Client: The target is the receptor kinase-like protein Xa21 from Jatropha curcas.

Target sequence: MSNLRIAEYGLGSKVSTKGDIYSYGILLLEMITRKRPTDDMFKEGLNLRKFVESALPNEVSEVADPILLQEGGQSNDRIMIECLISILEIGISCSAELPTDRMDISDAAIEHCLIRDKLKDI

Starting minibinder: EEEEEEEESFEYIKRQISETFNLDSEKNRNVASLFFQLLEEAAKNPHGMKYNVELFDKFREELAKLSNRDKIIFLLYISLFILEVLLPKEKQ

Co-folded model of the target and the binder:
């Protein structure tokens, strides 16, 4: 299991931790899509979060970095795609417009560990 | 010592990569080397959430040579490391 001290990290000891979870959410989206929040396509009310959110879950290939979805895989590609969707959903939850709607840092870490553990079992 | 637990988290992640991937493979070693460089640079600038875009692009190029499973596992470990940097540095 994870050796991260997730229960200990729930204390919220820094003033900027809520802003940090938002930036973390945006970073997740950037890493998987290979699109920066400042990309020229993000204008007129469209942002990276909406770009990703509108494509999930059925059109993840429209937004994800093609390198992550190489079509040479076969029978277990569905599991890989589901994992990418799950990671992107964490990013969306962390970057909600209202701070009270955002996923907590501790919950984000738990969700990532669950995804990792699922993949190590296959 | 308790201050070593932050270094143990970094070493824990390195150990997990070593146990998950066969590093006798040059391909896996190349990806892991770039991954460790990304982690070391991120650790130097925790407040900025800064990462080296050029180094990350090199990492993606080498990552593309791996199976889809291995690609996603590496991304999950990057994500977990960043979360570790973001979490409050609390001691018991």
């Amino acid at each position: 299991m994870s050796n991260l001290r997730i229960a200990e990290y729930g204390l919220g000891s820094k003033v900027s931790t809520k802003g940090d979870i938002y930036s973390y959410g945006i970073l997740l989206l950037e890493m998987i899509t290979r699109k920066r929040p400042t990309d020229d396509m993000f204008k007129e009310g469209l942002n990276l979060r909406k770009f990703v959110e509108s494509a999930l879950p059925n059109e993840v290939s429209e937004v994800a970095d093609p390198i992550l979805l190489q079509e040479g895989g076969q029978s277990n590609d569905r599991i890989m795609i589901e994992c990418l969707i799950s990671i992107l959903e964490i990013g969306i939850s962390c970057s909600a417009e209202l701070p009270t709607d955002r996923m907590d840092i501790s919950d984000a870490a738990i969700e990532h560990c669950l995804i990792r553990d699922k993949l190590k079992d296959i | 010592e308790e201050e070593e637990e932050e270094e143990e988290s970094f070493e824990y992640i390195k150990r997990q990569i070593s146990e998950t991937f066969n590093l006798d493979s040059e391909k896996n070693r190349n990806v892991a080397s770039l991954f460790f460089q990304l982690l070391e640079e991120a650790a130097k600038n925790p407040h900025g959430m800064k990462y080296n875009v050029e180094l990350f692009d090199k990492f993606r190029e080498e990552l593309a040579k791996l199976s889809n499973r291995d690609k996603i596992i590496f991304l999950l470990y990057i994500s977990l490391f960043i979360l570790e940097v973001l979490l409050p540095k609390e001691k018991q």

All structures and binding effects here are predicted, not measured.

The first trial is A64M+R69E+Q92M. Binder A64 touches target I67, R69 meets target M80 and I122 and hydrogen-bonds to the L119 backbone, and Q92 has no steady partner. Can I order this without worrying about losing binding?

Consultant: No, predicted binding drops sharply, so the starting design stays. No reliable pose emerges, leaving no contacts to single out a swap, though the charge reversal at 69 is a suspect.

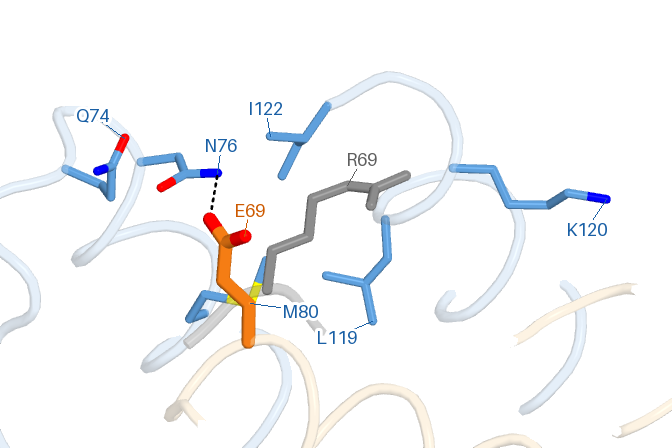
R69E is shown near target M80, L119 and I122, with the old side chain gray, the new one orange and target residues blue. The close-ups each come from a single predicted structure, whose polar contacts are dashed; only those that persist from model to model count as bonds in the text.

Client: Binder N68 touches target M80. Should N68W bind worse than the starting design?

Consultant: No, it is predicted to bind better and becomes the best design so far. The pose shifts, and tryptophan adds target E71, N76, I79, L119 and I122. Its broad ring probably buries surface that asparagine cannot reach.

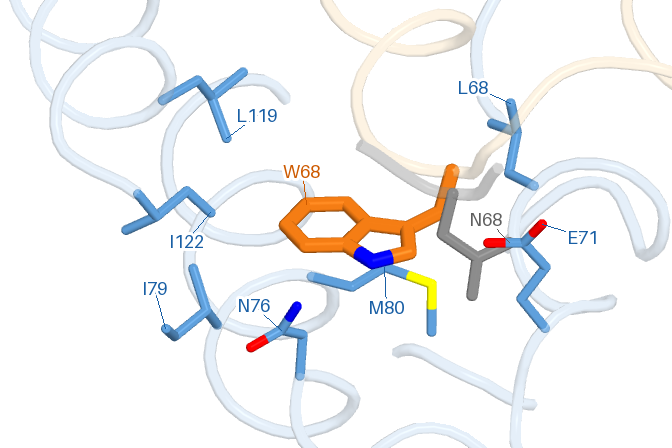
N68W is shown with target N76, I79, M80 and L119.

Client: Binder L83 rests against target Y24, A108 and A109. True or false: L83F would cost some binding.

Consultant: True, modelled binding falls, and leucine stays. The ring adds target I105 and H112, but the binder moves, its Y77 losing target R116 and its L80 losing target H112. Those losses may outweigh the gain.

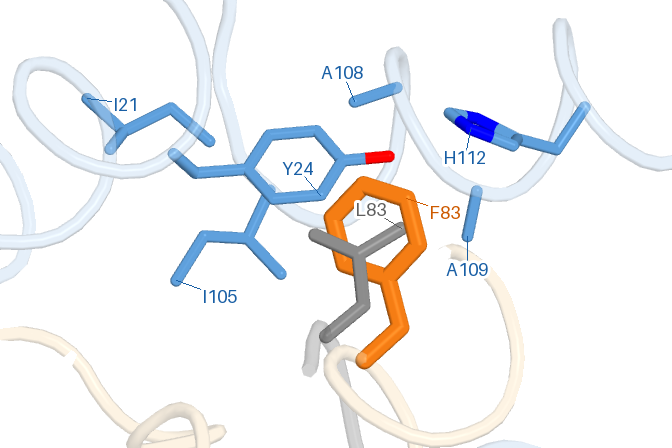
L83F is shown with target Y24, I105 and H112.

Client: Binder V53 touches target R36, and L87 touches target I105. Would V53E+L87K leave binding unaffected?

Consultant: No, binding is expected to rise, and both swaps carry forward. E53 forms a salt bridge with target R36 despite the nearby negative E30, while K87 only grazes target I105, S106 and A109. The bridge could explain the gain, but neither swap is isolated.

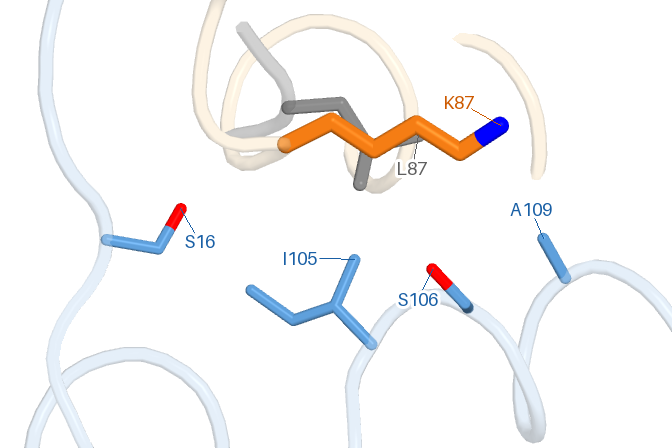
L87K is shown with target I105, S106 and A109.

Client: Binder W68 covers target I79, M80, L119 and I122, R69 holds the target's L119 backbone and I122, and K87 brushes the target around I105. Is W68L+R69Y+K87L neutral?

Consultant: No, it is predicted to be very detrimental and is dropped. Leucine at 68 keeps only target M80. Y69 meets target M80 and L119 without the hydrogen bond, and L87 meets target D20 and I105. Losing the ring and that bond plausibly hurts.

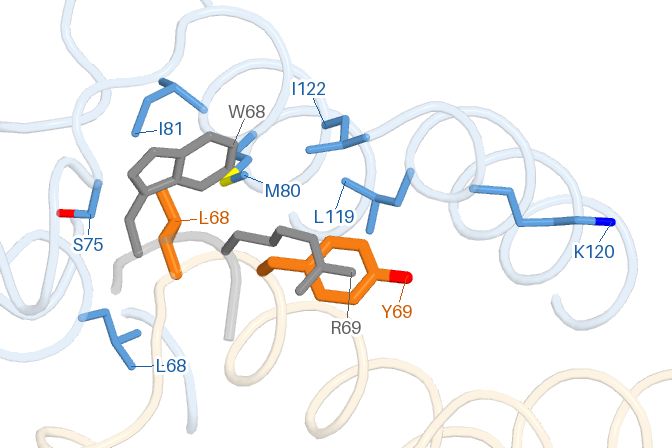
W68L+R69Y is shown with target M80, L119 and I122.

Client: With binder A64 against target I67 and K87 skimming target I105, can I safely order A64S+K87Y?

Consultant: No, computed binding falls steeply, so neither is kept. Serine still touches target I67, and tyrosine reaches target D20 and I105. The shifted binder loses contacts with target K120, S23 and L27, which may account for the drop.

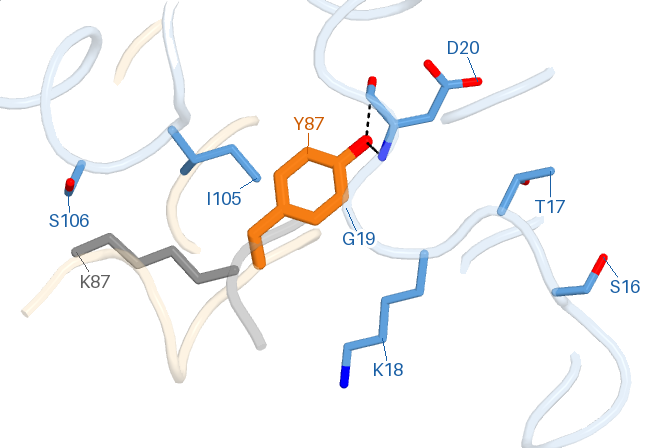
K87Y is shown with target D20 and I105.

Client: Binder I78 lies against target M31. Should I78F bind worse than the best design so far?

Consultant: No, the prediction improves, and F78 is kept. Its partner is still target M31, so the contacts alone don't explain the gain. An aromatic face may fit the flexible methionine more closely.

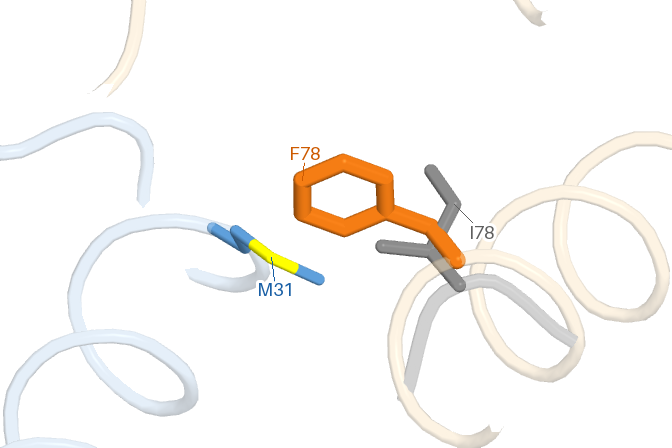
I78F is shown beside target M31.

Client: Binder A64 touches target I67, and L83 now sits among target Y24, I105, A108, A109 and H112. True or false: A64V+L83M would cost binding.

Consultant: True, predicted binding declines, and the pair is set aside. Both positions keep their partners, leaving the cause unclear. Valine's poorer fit to helices or methionine's flexibility might contribute.

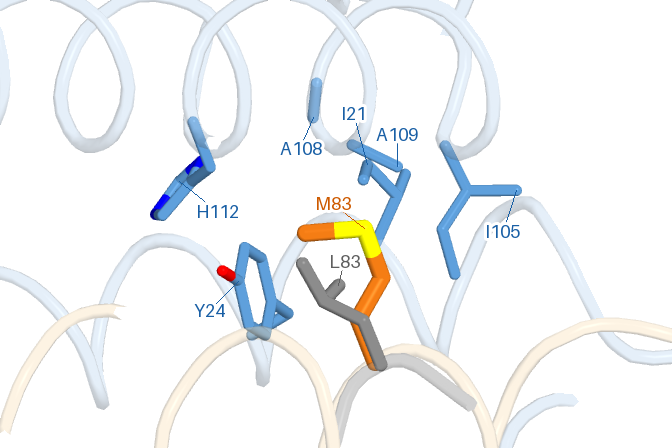
L83M is shown with target Y24, I105 and H112.

Client: Binder W68 spans target E71, N76, I79, M80, L119 and I122. Is it true that W68L alone would leave binding unaffected?

Consultant: No, modelled binding drops, so tryptophan stays. Leucine reaches only target M80, suggesting that this position needs breadth as well as hydrophobicity.

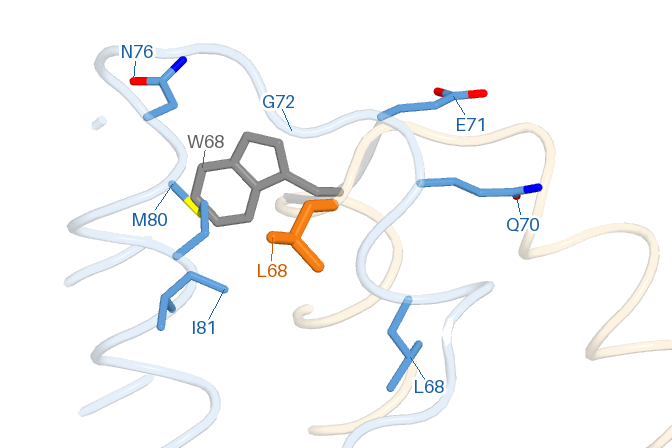
W68L is shown with target E71, N76 and M80.

Client: Binder A64 meets target I67, and L76 meets target I87, H112, I115 and R116. Is A64E+L76F neutral?

Consultant: No, it is computed to be detrimental and is not kept. Glutamate stays against target I67, while the ring adds target C83 and L119 as the pose shifts. Either a charge beside hydrophobic surface or crowding at 76 could be responsible.

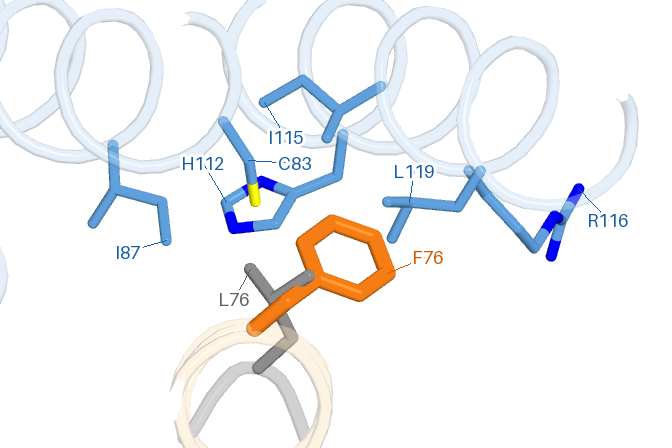
L76F is shown with target C83, I87, H112 and L119.

Client: Binder Y12 grazes target R116, L83 occupies the target's patch around Y24, I105 and H112, and E90 has no stable contact. Can I order Y12F+L83F+E90I without losing binding?

Consultant: Yes, binding is expected to improve, making this the best design so far. F12 has no steady partner, F83 keeps leucine's neighbours, and I90 settles onto target D20, I21, Y24 and I105 in a shifted pose. Since L83F alone fares worse in an earlier trial, the new hydrophobic contact at 90 is a plausible cause, though it isn't isolated.

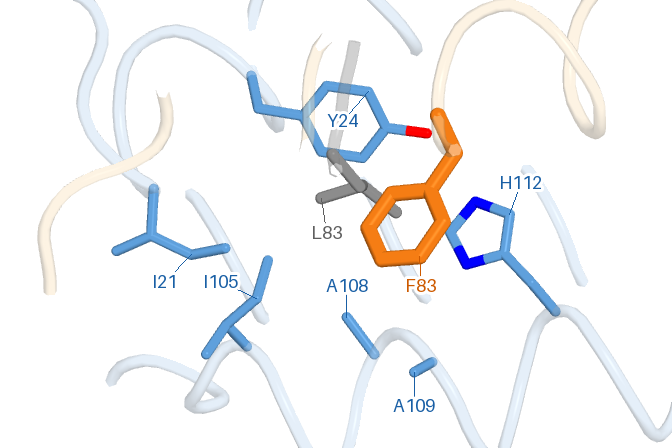
L83F is shown with target I21, Y24, I105 and H112.

Client: Binder F56 leans on target M31 and R34. Should F56V bind worse than the best design so far?

Consultant: Yes, far worse by prediction, so F56 stays. Valine hardly reaches target M31, and binder Y51 loses its hydrogen bond to target R34 as the pose moves. The ring probably fills space that supports neighbouring polar contacts.

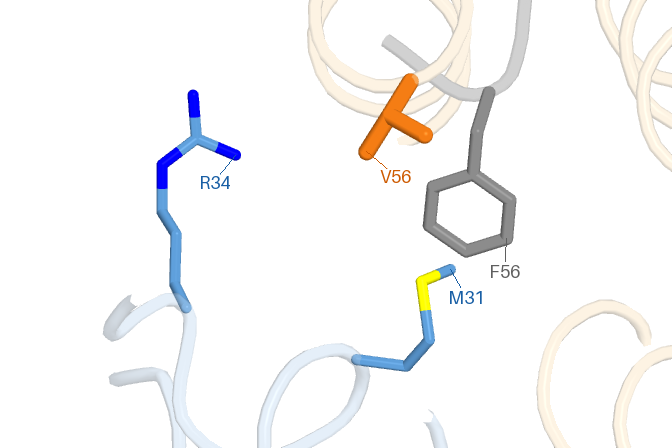
F56V is shown with target M31 and R34.

Client: Binder A42 has no steady partner. R60 touches target R34 and I67 and forms a salt bridge with target D65, while L76 now sits against target C83, L84 and L119. True or false: A42V+R60F+L76Y would cost binding.

Consultant: True, the predicted loss is large, and none is kept. V42 remains unengaged, and F60 touches target R34 and L68 without the bridge. Y76 leaves target C83 and L84 and hydrogen-bonds to the H112 backbone. Both interface swaps could contribute.

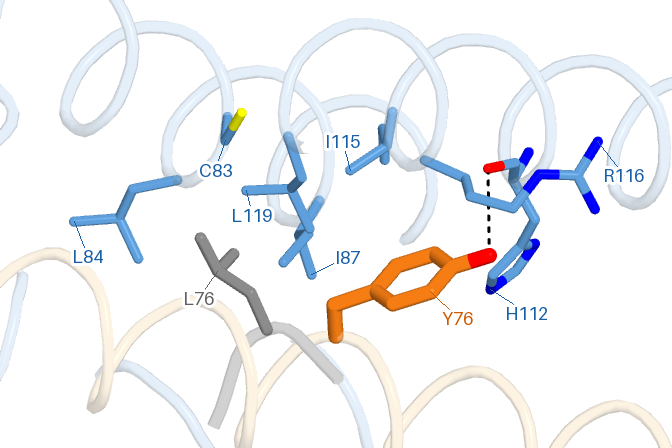
L76Y is shown with target C83, L84, H112 and L119.

Client: Binder L76 has those same neighbours, and K91 touches target D20. Would L76Y+K91E leave binding unaffected?

Consultant: No, computed binding plunges, and the pair is discarded. Tyrosine again bonds to the target's H112 backbone, while E91 only brushes target T17. Repulsion from target D20 may add to a poor fit at 76.

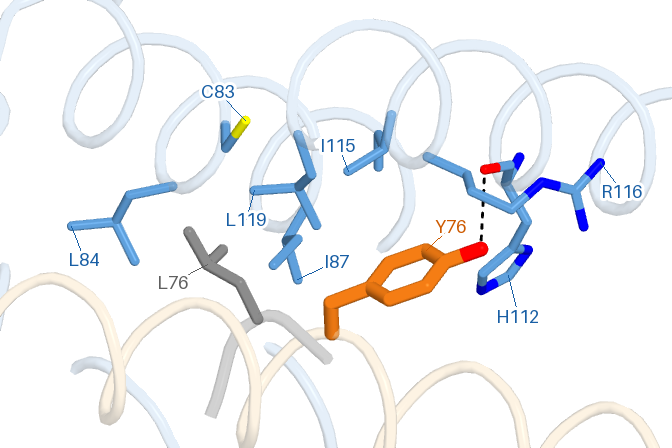
L76Y is shown with target H112, I115, R116 and L119.

Client: Binder E84 makes no lasting contact with the target. Is E84L neutral?

Consultant: No, it is predicted to be strongly detrimental, so glutamate stays. Leucine finds target L11, but the pose changes. Binder R60 loses close contact with target D65, and W68 loses its hydrogen bond to the target's L68 backbone. The new hydrophobic spot may draw the binder out of a better arrangement.

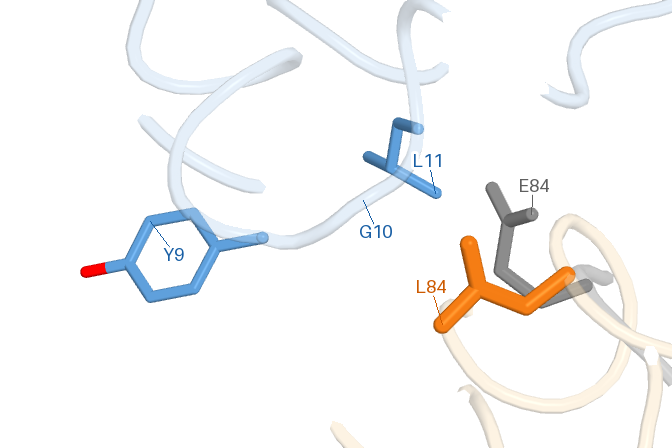
E84L is shown near target Y9, G10 and L11, with the old binder laid onto the new pose.

Client: Can I safely order L76Y alone, replacing the binder leucine that touches target C83, L84 and L119?

Consultant: No, modelled binding drops sharply, and L76 is retained. Tyrosine lies along target H112, I115, R116 and L119 and bonds to the H112 backbone, while binder Y51 loses its hydrogen bonds to target E30 and R34. This swap suffices for a large loss, probably because its bulky, polar-tipped ring displaces the binder.

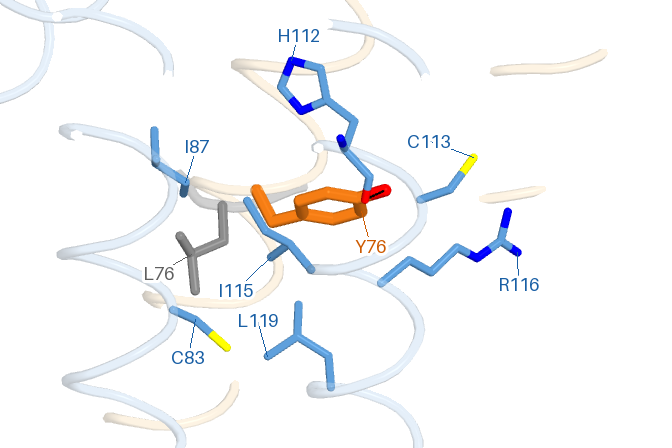
L76Y is shown with target C83, H112, R116 and L119.

Client: Binder W68 now hydrogen-bonds to the target's L68 backbone and touches target L69, Q70, D77, M80 and I81. Should W68L bind worse in this setting?

Consultant: Yes, it is predicted to bind far worse and is rejected. Leucine keeps target D77, M80 and I81, but loses the loop contacts. It has neither tryptophan's reach nor its hydrogen-bonding ring NH, which likely explains the cost.

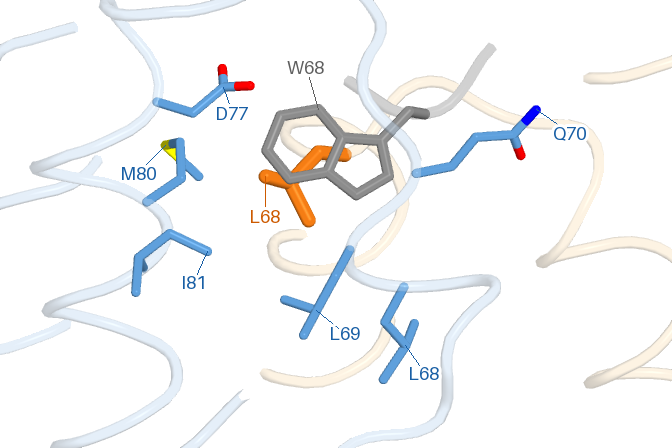
W68L is shown with target L68, Q70, D77 and M80.

Client: Which design is best overall?

Consultant: The one carrying Y12F+V53E+N68W+I78F+L83F+L87K+E90I. It is predicted to bind far better than the start, with a confidently modelled interface.

Final sequence: EEEEEEEESFEFIKRQISETFNLDSEKNRNVASLFFQLLEEAAKNPHGMKYNEELFDKFREELAKLSWRDKIIFLLYFSLFIFEVLKPKIKQ

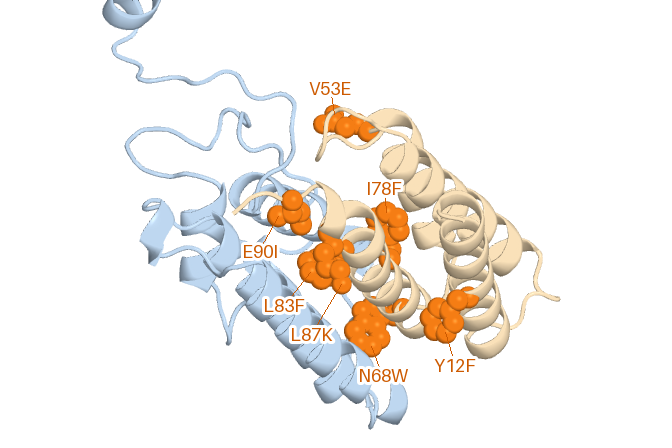
The final complex is shown with the target pale blue, the binder pale orange and side chains that differ from the start as orange spheres.

Client: What does this target want from a binder?

Consultant: The predictions favor broad aromatic side chains at particular binder positions: W68 by target M80 and the neighbouring loop, and F56 and F78 against target M31. Single swaps support each. At 76, they favor leucine against target C83, L84 and L119, and strongly disfavor tyrosine.

The favored design also pairs binder E53, D57 and R60 with target R36, R34 and D65 respectively, and places hydrophobic F83 and I90 by target Y24 and I105. Their individual value is less certain, and L83F alone is unfavorable where tried.

The predictions argue against shrinking 56 or 68, or replacing E84 with leucine. Keeping A64 and R69 is prudent, although their replacements appear only in combinations. Above all, an added contact needs judging against the whole interface, since a shifted pose can give up more than it gains.